# Tuning a nanobody against a tetratricopeptide repeat protein

Our starting design is a 125-residue nanobody, modelled against the helices of a tetratricopeptide repeat protein from Cyanophyceae.

Target sequence: IEDYNQAIRLDSNYALAYNNRGIARHDLGDLEAAIEDYNQAIRLDSNYAHAYYNRGIAYRQLGEKAKALDSFRQAATLYQQQGRTEDYQDARNRIRELQE

Starting nanobody: QVQLVESGGGLVQAGGSLRLACIASGRPKYIPASAWFRQAPGKEREFVAAIRWSSGSTYYGESVKGRFTISRDNAKNTVYLQMNRLKPEDTAVYFCAARLLAGGGVEVEEGYAFWGQGTQVTVSS

Computed backbone of the complex, before any changes:
């Protein structure tokens, strides 16, 4: 039973690990590789709101306004559902910024 | 492109005070979090303080808690670090950074996409 619980914890760390590698690639300016990692984090945990938010940032930097908007809206929905008020406000500010 | 420019560094006697400023310009206009990091010669860069735009929440490294205060002036796009009761071990280059990405803690360098050139603070004994 404990081995099973450890495997679940390791799977959760996989989504976090992909998001963190995506951040590192993003900071280096490799936006497409960062998006690949954010997408992998989302595939592993579709409720991992940070990956949607970060993907939105990458899409905006690439000039992909529609994809950025969609990503930020997905992040905002999840942040609100999860009670993450500061993160929700950050996502809404990104949406507002794109629509100006 | 966000540009960050630090000012306010210099030489000060132990027990003294300095106020650093970090002025932001360019794009993107909205910066969810700003922070100060510092690096002493031969050491890794360490977290000093951060402030979140939306809530005004502040975060401090253990070595500066109670002595340093981070604040912001939204009208001037400026983040300040008030450093009181300075010690020789506070001697370092201080960097301003702007965070755009989510995940991880505000105290980790990953996620801070924009950095200033740094300003030297030297505290003499």
């Amino acid at each position: 039973i404990e081995d099973y619980n450890q495997a679940i914890r390791l799977d959760s760390n996989y989504a976090l690990a992909y998001n963190n590698r995506g951040i590192a690639r993003h900071d280096l300016g490799d936006l497409e590789a960062a998006i690949e990692d954010y997408n992998q984090a989302i595939r592993l945990d579709s409720n991992y709101a940070h990956a949607y938010y970060n993907r939105g940032i990458a899409y905006r930097q690439l000039g992909e306004k529609a994809k950025a908007l969609d990503s930020f809206r997905q992040a905002a929905t999840l942040y609100q559902q999860q009670g993450r008020t500061e993160d929700y406000q950050d996502a809404r500010n990104r949406i507002r910024e794109l629509q100006e | 492109q966000v540009q960050l420019v630090e000012s306010g560094g210099g030489l000060v006697q132990a027990g003294g005070s300095l106020r650093l400023a970090c002025i932001a310009s360019g794009r993107p206009k909205y910066i969810p979090a700003s922070a100060w990091f510092r690096q002493a010669p031969g050491k890794e860069r360490e977290f000093v303080a951060a402030i979140r735009w939306s809530s005004g929440s502040t975060y401090y490294g253990e070595s500066v808690k109670g002595r340093f205060t981070i604040s912001r002036d939204n009208a001037k796009n400026t983040v300040y670090l008030q450093m009181n009761r300075l010690k020789p071990e506070d001697t370092a280059v201080y960097f301003c950074a702007a965070r755009l990405l989510a995940g991880g803690g505000v105290e980790v360098e990953e996620g801070y996409a924009f950095w200033g050139q740094g300003t030297q603070v030297t505290v003499s004994s």

Residues are numbered sequentially along each chain, with no antibody numbering scheme. The structures and outcomes here all come from computer prediction, and none has been measured in an assay.

All three binding loops take part. In CDR1, Tyr30 and Pro32 rest against the target's Asp90. In CDR2, Arg52 forms salt bridges with the target's Glu86, Asp87 and Asp90, while Ser55 and Ser57 hydrogen-bond to Glu86. In CDR3, Leu101 nestles among the target's Ile23, His26, Asn54 and Ile57, and Ala102 lies against its His50 and Tyr53.

Each mutant carries one swap in the nanobody and is compared with the parent, the best design up to that point.

## 1. Y112R

What Y112R does, basically, is reduce predicted binding. Tyr112, in CDR3, only grazes the target's Asp27. Arginine could in principle pair with that acid, but it stays just as peripheral and forms no salt bridge. Over in CDR2, Arg52 also loses its snug fit against the target's Glu86. The swap is dropped.

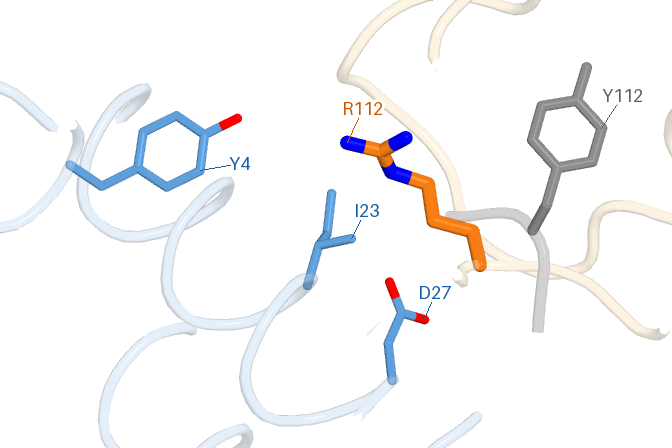
Y112R near the target's Tyr4, Ile23 and Asp27, with the old side chain gray, the new one orange and target residues blue. Only one of the repeated predictions is pictured each time, with dashes for its possible hydrogen bonds; the discussion ignores those that don't recur across predictions.

## 2. Y30F

Y30F, compared with the parent, is predicted to preserve affinity. Removing the hydroxyl costs this CDR1 residue its hydrogen bond to the target's Asp90. The ring still leans on Asp90 and Asn93, and adds contact with Arg94 and a backbone hydrogen bond to Glu97. The hydroxyl looks dispensable, but with no gain, Tyr30 stays.

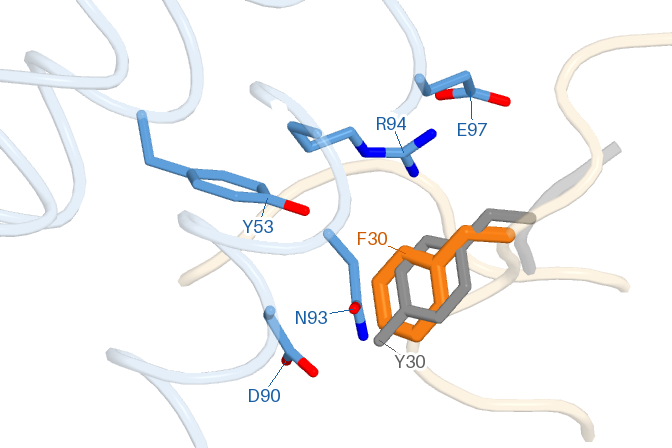
Y30F with the target's Tyr53, Asp90, Asn93, Arg94 and Glu97.

## 3. P32I

With P32I in place, the nanobody is predicted to outperform the parent. Isoleucine sits against the target's Asp90 just as proline does, so the visible changes lie elsewhere. The nanobody's Tyr30 leaves the target's Asn93 and meets Arg60, its Lys29 gains a backbone hydrogen bond to Arg94, and its Gly111 loses one to Asp27.

Proline restricts the backbone, so replacing it may let CDR1 settle more comfortably. This mutant becomes the parent.

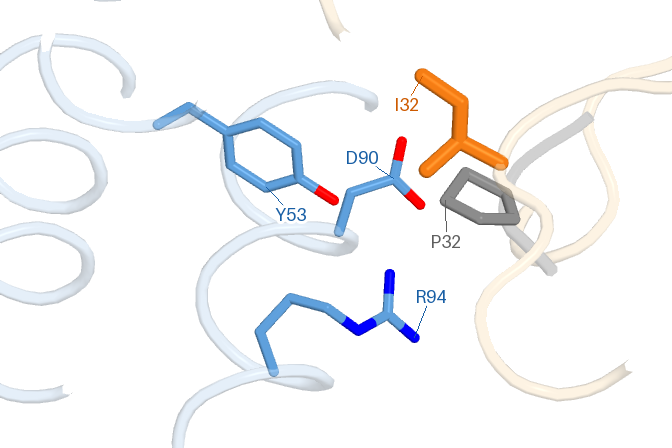
P32I beside the target's Tyr53, Asp90 and Arg94.

## 4. L100Y

The computed verdict on L100Y is affinity-enhancing. Leu100, in CDR3, merely brushes the target's Tyr53 and Ile57. Tyrosine lies against His26 and Ile57 and hydrogen-bonds to Asp27, and a ring with a polar tip plausibly suits this partly greasy, partly charged surface.

In CDR1, Tyr30 gives up contact with the target's Glu97 and gains a hydrogen bond to Arg60, though Lys29 now sits near that same positive charge. The swap is carried forward alongside P32I.

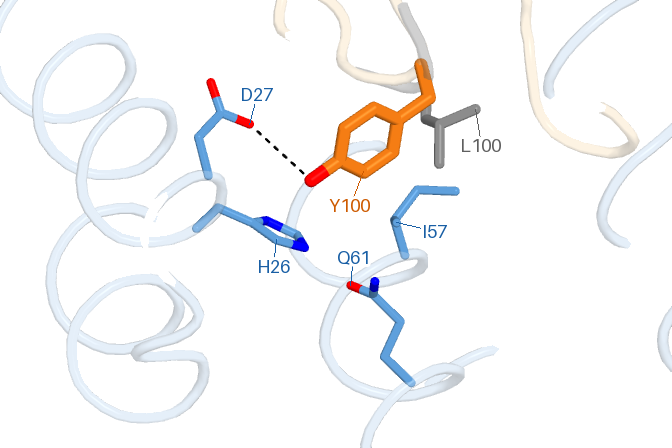
L100Y among the target's His26, Asp27, Ile57 and Gln61.

## 5. L101E

With L101E applied, binding is expected to be greatly reduced. The parent's Leu101 fits among the target's Ile23, His26, Asn54 and Ile57. With glutamate there, the prediction finds no reliable way to dock the nanobody, so there are no new contacts to trust. The likely cause is that a carboxylate is costly to pull out of water and press between two isoleucines. Leu101 stays.

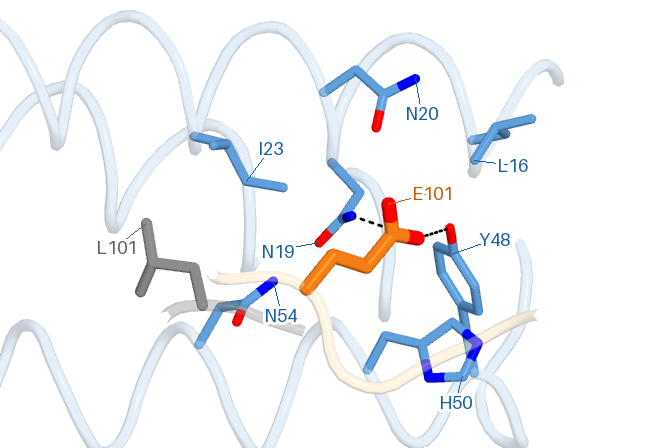
L101E shown with the target's Leu16, Asn19, Asn20, Ile23, Tyr48, His50 and Asn54.

## 6. Y100W

What Y100W does, basically, is leave predicted binding as it was. Like tyrosine, tryptophan covers the target's His26 and Ile57 and hydrogen-bonds to Asp27. It also reaches Gln61, and the nanobody's Ser54 comes to rest against the target's Gln89. There seems to be room for the bigger ring but no reward for it, so the parent keeps Tyr100.

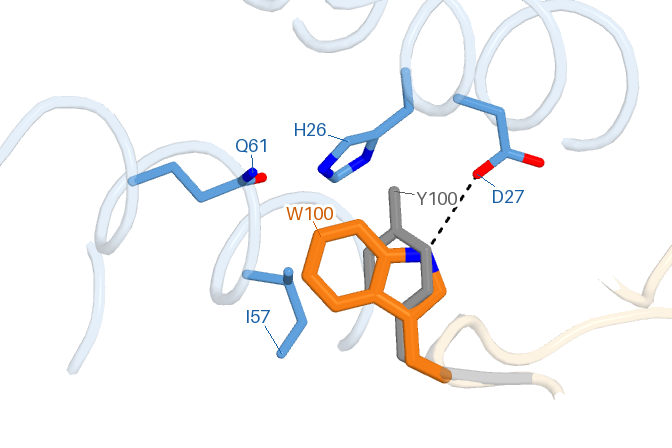
Y100W with the target's His26, Asp27, Ile57 and Gln61.

## 7. A113R

A113R is predicted to lower affinity relative to the parent. Ala113, in CDR3, has only glancing contact with the target's Asp27, whereas arginine forms a salt bridge with it. But the nanobody's Tyr100 loses its hydrogen bond to that acid, and its Tyr30 loses the one to the target's Arg60. The new bridge may simply cost more than it adds, even though Lys29 moves clear of Arg60. The swap is dropped.

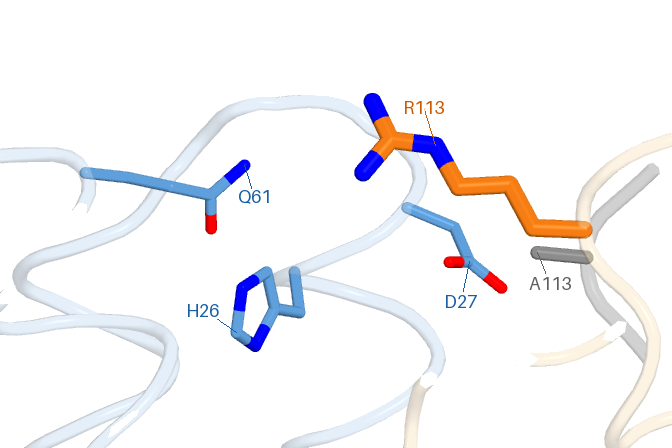
A113R near the target's His26, Asp27 and Gln61.

## 8. G103S

With G103S in place, the nanobody matches the parent in the prediction. Gly103, in CDR3, skims the target's Asn19 and His50. Serine adds a hydrogen bond to Asn20, while the neighboring Ala102 loses contact with the target's Tyr53. The two changes may roughly cancel, and the glycine stays.

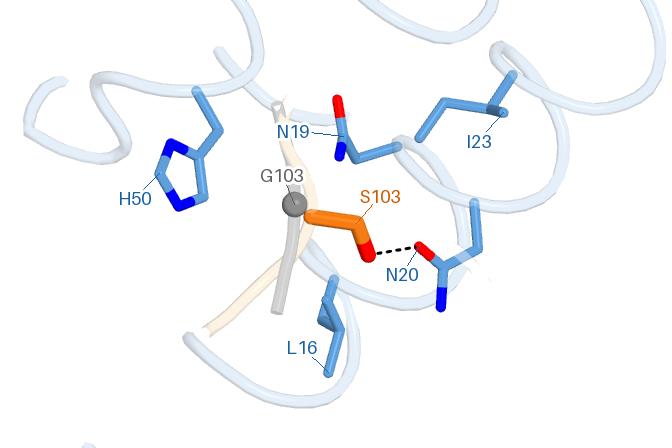
G103S with the target's Leu16, Asn19, Asn20, Ile23 and His50.

## 9. G103D

G103D comes out of the prediction as affinity-reducing. Aspartate makes more contact than glycine, touching the target's Ile23 and forming a backbone hydrogen bond to His50. Its charge finds no partner, however. Since neutral serine is tolerated, the trouble may be a carboxylate held against a hydrophobic side chain. The parent is unchanged.

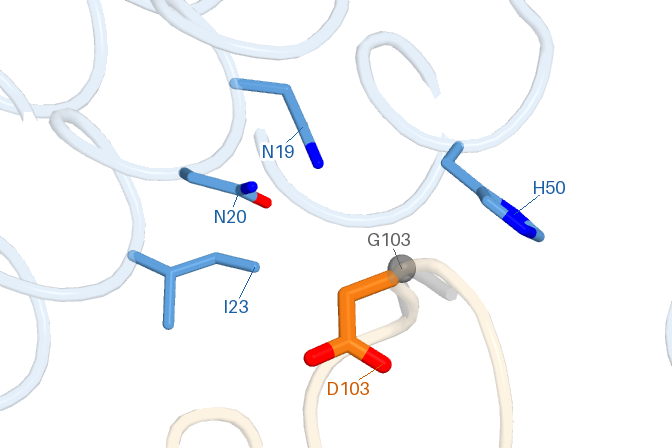
G103D beside the target's Asn19, Asn20, Ile23 and His50.

## 10. S54R

With S54R applied, modelled binding is reduced. Ser54, in CDR2, hydrogen-bonds to the target's Asp90. Arginine instead lies along Glu86 and Gln89, with a backbone hydrogen bond to Glu86 but no salt bridge.

Other contacts shuffle too. The nanobody's Ile32 comes off the target's Asp90 and its Ser57 stops bonding to Glu86, though Tyr30 and Ser55 pick up new contacts. The long side chain probably disturbs an already well-fitted patch, and it is not kept.

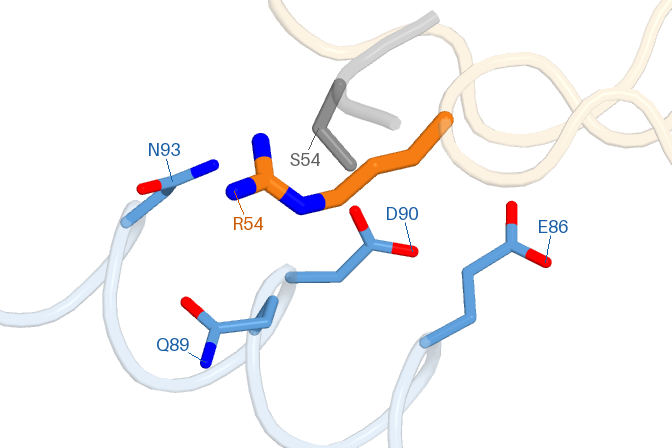
S54R with the target's Glu86, Gln89, Asp90 and Asn93.

## 11. G103K

What G103K does, basically, is hold predicted binding steady. Lysine reaches the target's Ile23, which glycine does not. The nanobody's Ala102 loses the target's Tyr53 as Ile32 gains it, and Ser54 engages the target's Gln89.

Lysine's flexible carbon chain can rest on an isoleucine while keeping its charge in water, which may be why it fares better than aspartate. With no improvement, Gly103 remains.

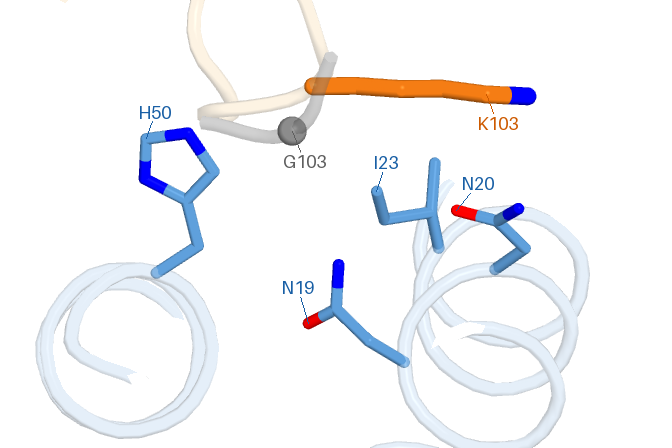
G103K near the target's Asn19, Asn20, Ile23 and His50.

## 12. S54G

S54G, set against the parent, is predicted to preserve affinity. Glycine gives up serine's hydrogen bond to the target's Asp90 and makes no lasting contact of its own. That bond is apparently worth little, which suggests that arginine's problem here is its bulk or charge. Ser54 stays.

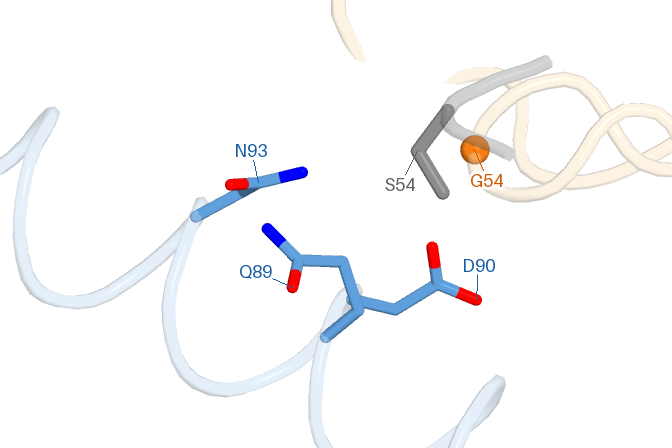
S54G with the target's Gln89, Asp90 and Asn93.

## 13. Y30E

With Y30E in place, the nanobody is expected to match the parent. Tyr30 by now leans on the target's Arg60 and hydrogen-bonds to it. Glutamate keeps the contact and turns the bond into a salt bridge, and the nanobody's Lys29 no longer crowds that arginine. The charges look better matched, so the contacts don't explain the lack of gain. The tyrosine is retained.

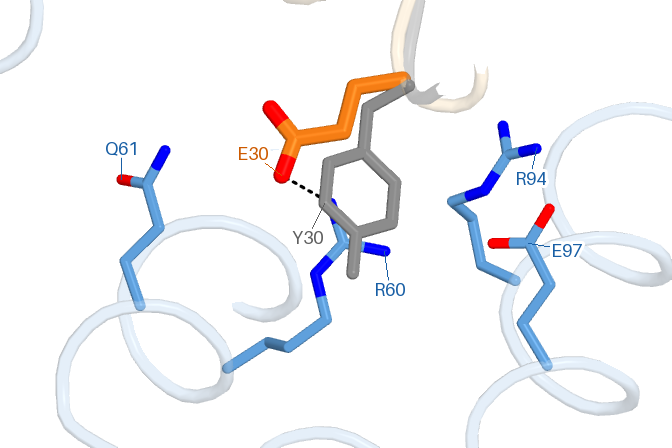
Y30E with the target's Arg60, Gln61, Arg94 and Glu97.

## 14. I32Y

The prediction marks I32Y as affinity-reducing. Ile32 rests on the target's Asp90, while tyrosine shifts to Tyr53 and hydrogen-bonds to Asp87. Meanwhile the nanobody's Tyr30 loses its bond to the target's Arg60, and Arg52 fits less closely against Glu86. The ring may be too large to sit here without displacing its neighbors, and Ile32 stays.

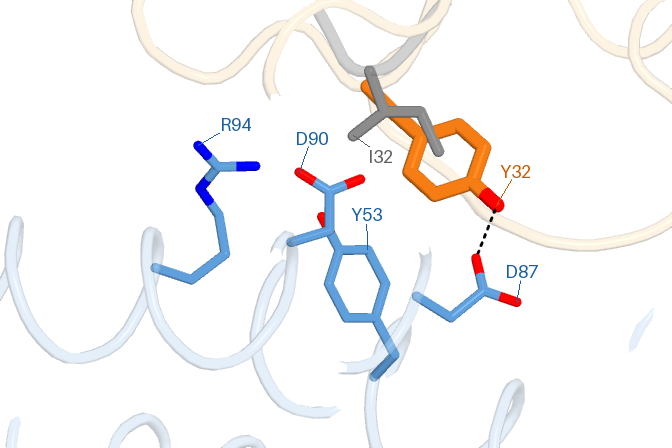
I32Y among the target's Tyr53, Asp87, Asp90 and Arg94.

## 15. G104Y

With G104Y applied, binding is predicted to be enhanced. Gly104, in CDR3, has no consistent contact with the target. Tyrosine lays its ring against the target's Asn20 and Ile23, extending the area covered around the nanobody's Leu101. That added burial probably outweighs the contact Ala102 loses with the target's Tyr53. The new parent carries P32I, L100Y and G104Y.

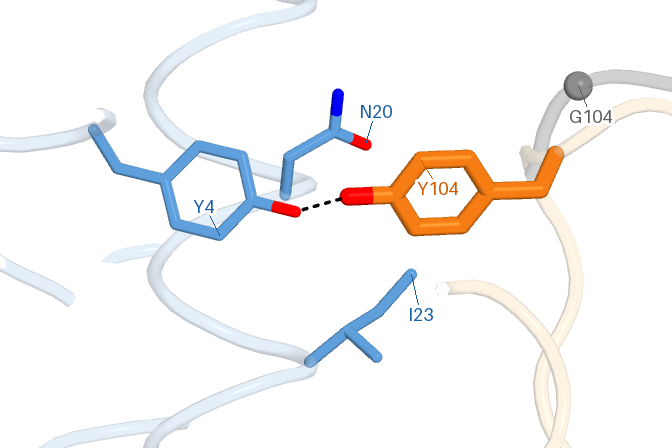
G104Y near the target's Tyr4, Asn20 and Ile23.

## 16. R52Y

What R52Y does, basically, is weaken predicted binding. Arg52 forms salt bridges with the target's Glu86, Asp87 and Asp90. Tyrosine still touches Glu86, but an uncharged ring cannot replace that pairing. A new hydrogen bond from the nanobody's Ser54 to the target's Asn93 apparently falls short of compensating, so Arg52 stays.

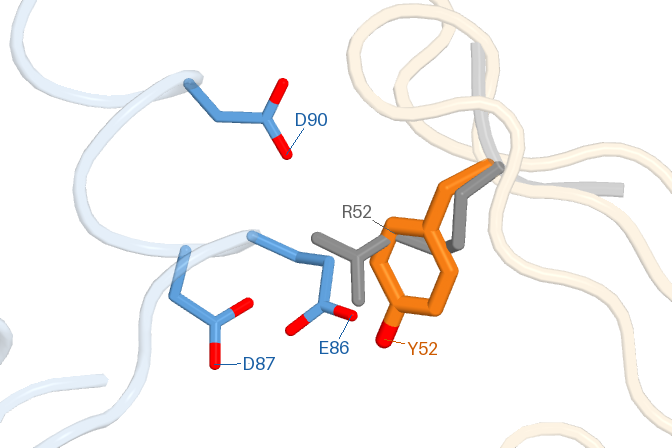
R52Y facing the target's Glu86, Asp87 and Asp90.

## 17. Y100L

Y100L, compared with the parent, is predicted to leave affinity about the same. Restoring leucine gives up the hydrogen bond to the target's Asp27 and the close fit with His26 and Ile57, leaving light contact with Tyr53, Ile57 and Gln61. Elsewhere, the nanobody's Ala113 meets the target's Asp27, and its Tyr30 regains Glu97.

The same tyrosine helps in mutant 4, so its value may depend on context, perhaps mattering less once Tyr104 is present. The contacts don't settle this, and the parent keeps Tyr100.

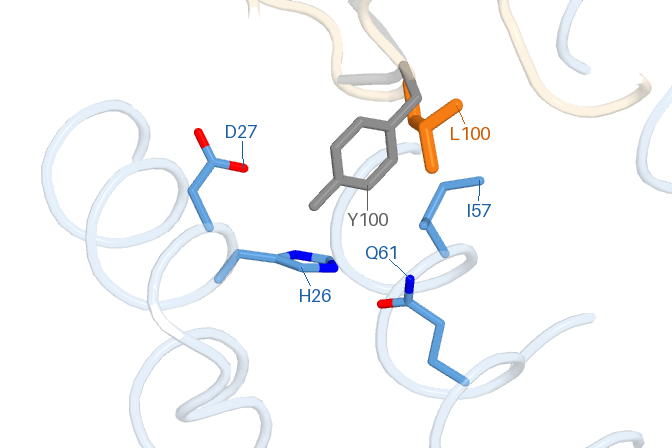
Y100L with the target's His26, Asp27, Ile57 and Gln61.

## What this target wants

The best design overall is mutant 15, which combines P32I, L100Y and G104Y. It has a confidently modelled interface and is predicted to bind far better than the starting nanobody.

Final nanobody: QVQLVESGGGLVQAGGSLRLACIASGRPKYIIASAWFRQAPGKEREFVAAIRWSSGSTYYGESVKGRFTISRDNAKNTVYLQMNRLKPEDTAVYFCAARYLAGYGVEVEEGYAFWGQGTQVTVSS

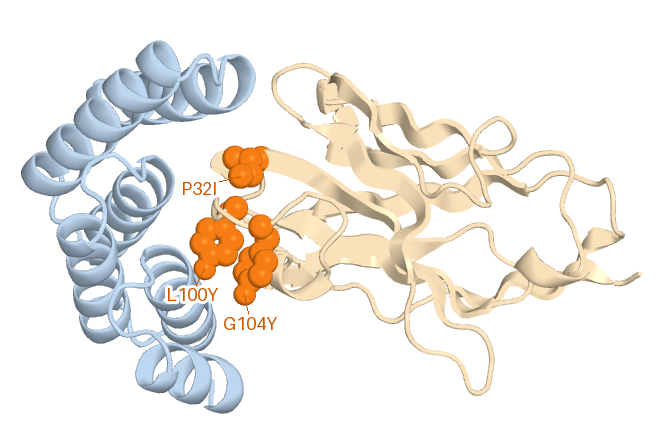
The final complex, with the target pale blue, the nanobody pale orange and the side chains that differ from the start as orange spheres.

The predictions favor a binder that serves two different patches. Around the target's Ile23 and Ile57, they favor hydrophobic cover, with leucine at nanobody position 101 and tyrosine at 104. Tyrosine or tryptophan at 100 can also bond to the target's Asp27, although leucine does about as well with Tyr104 present. At the target's acidic Glu86, Asp87 and Asp90, they favor the positive charge of the nanobody's Arg52, with isoleucine nearby at 32 in preference to proline or tyrosine.

Other nanobody positions are more forgiving. Position 30 accepts tyrosine, phenylalanine or glutamate, 54 accepts serine or glycine, and 103 accepts glycine, serine or lysine.

The predictions argue against acidic side chains near the target's Ile23, at nanobody position 103 and above all at 101. They also disfavor adding arginine at 54, 112 or 113 just because a target acid is close: in these models it either misses the salt bridge or makes it at the expense of existing contacts.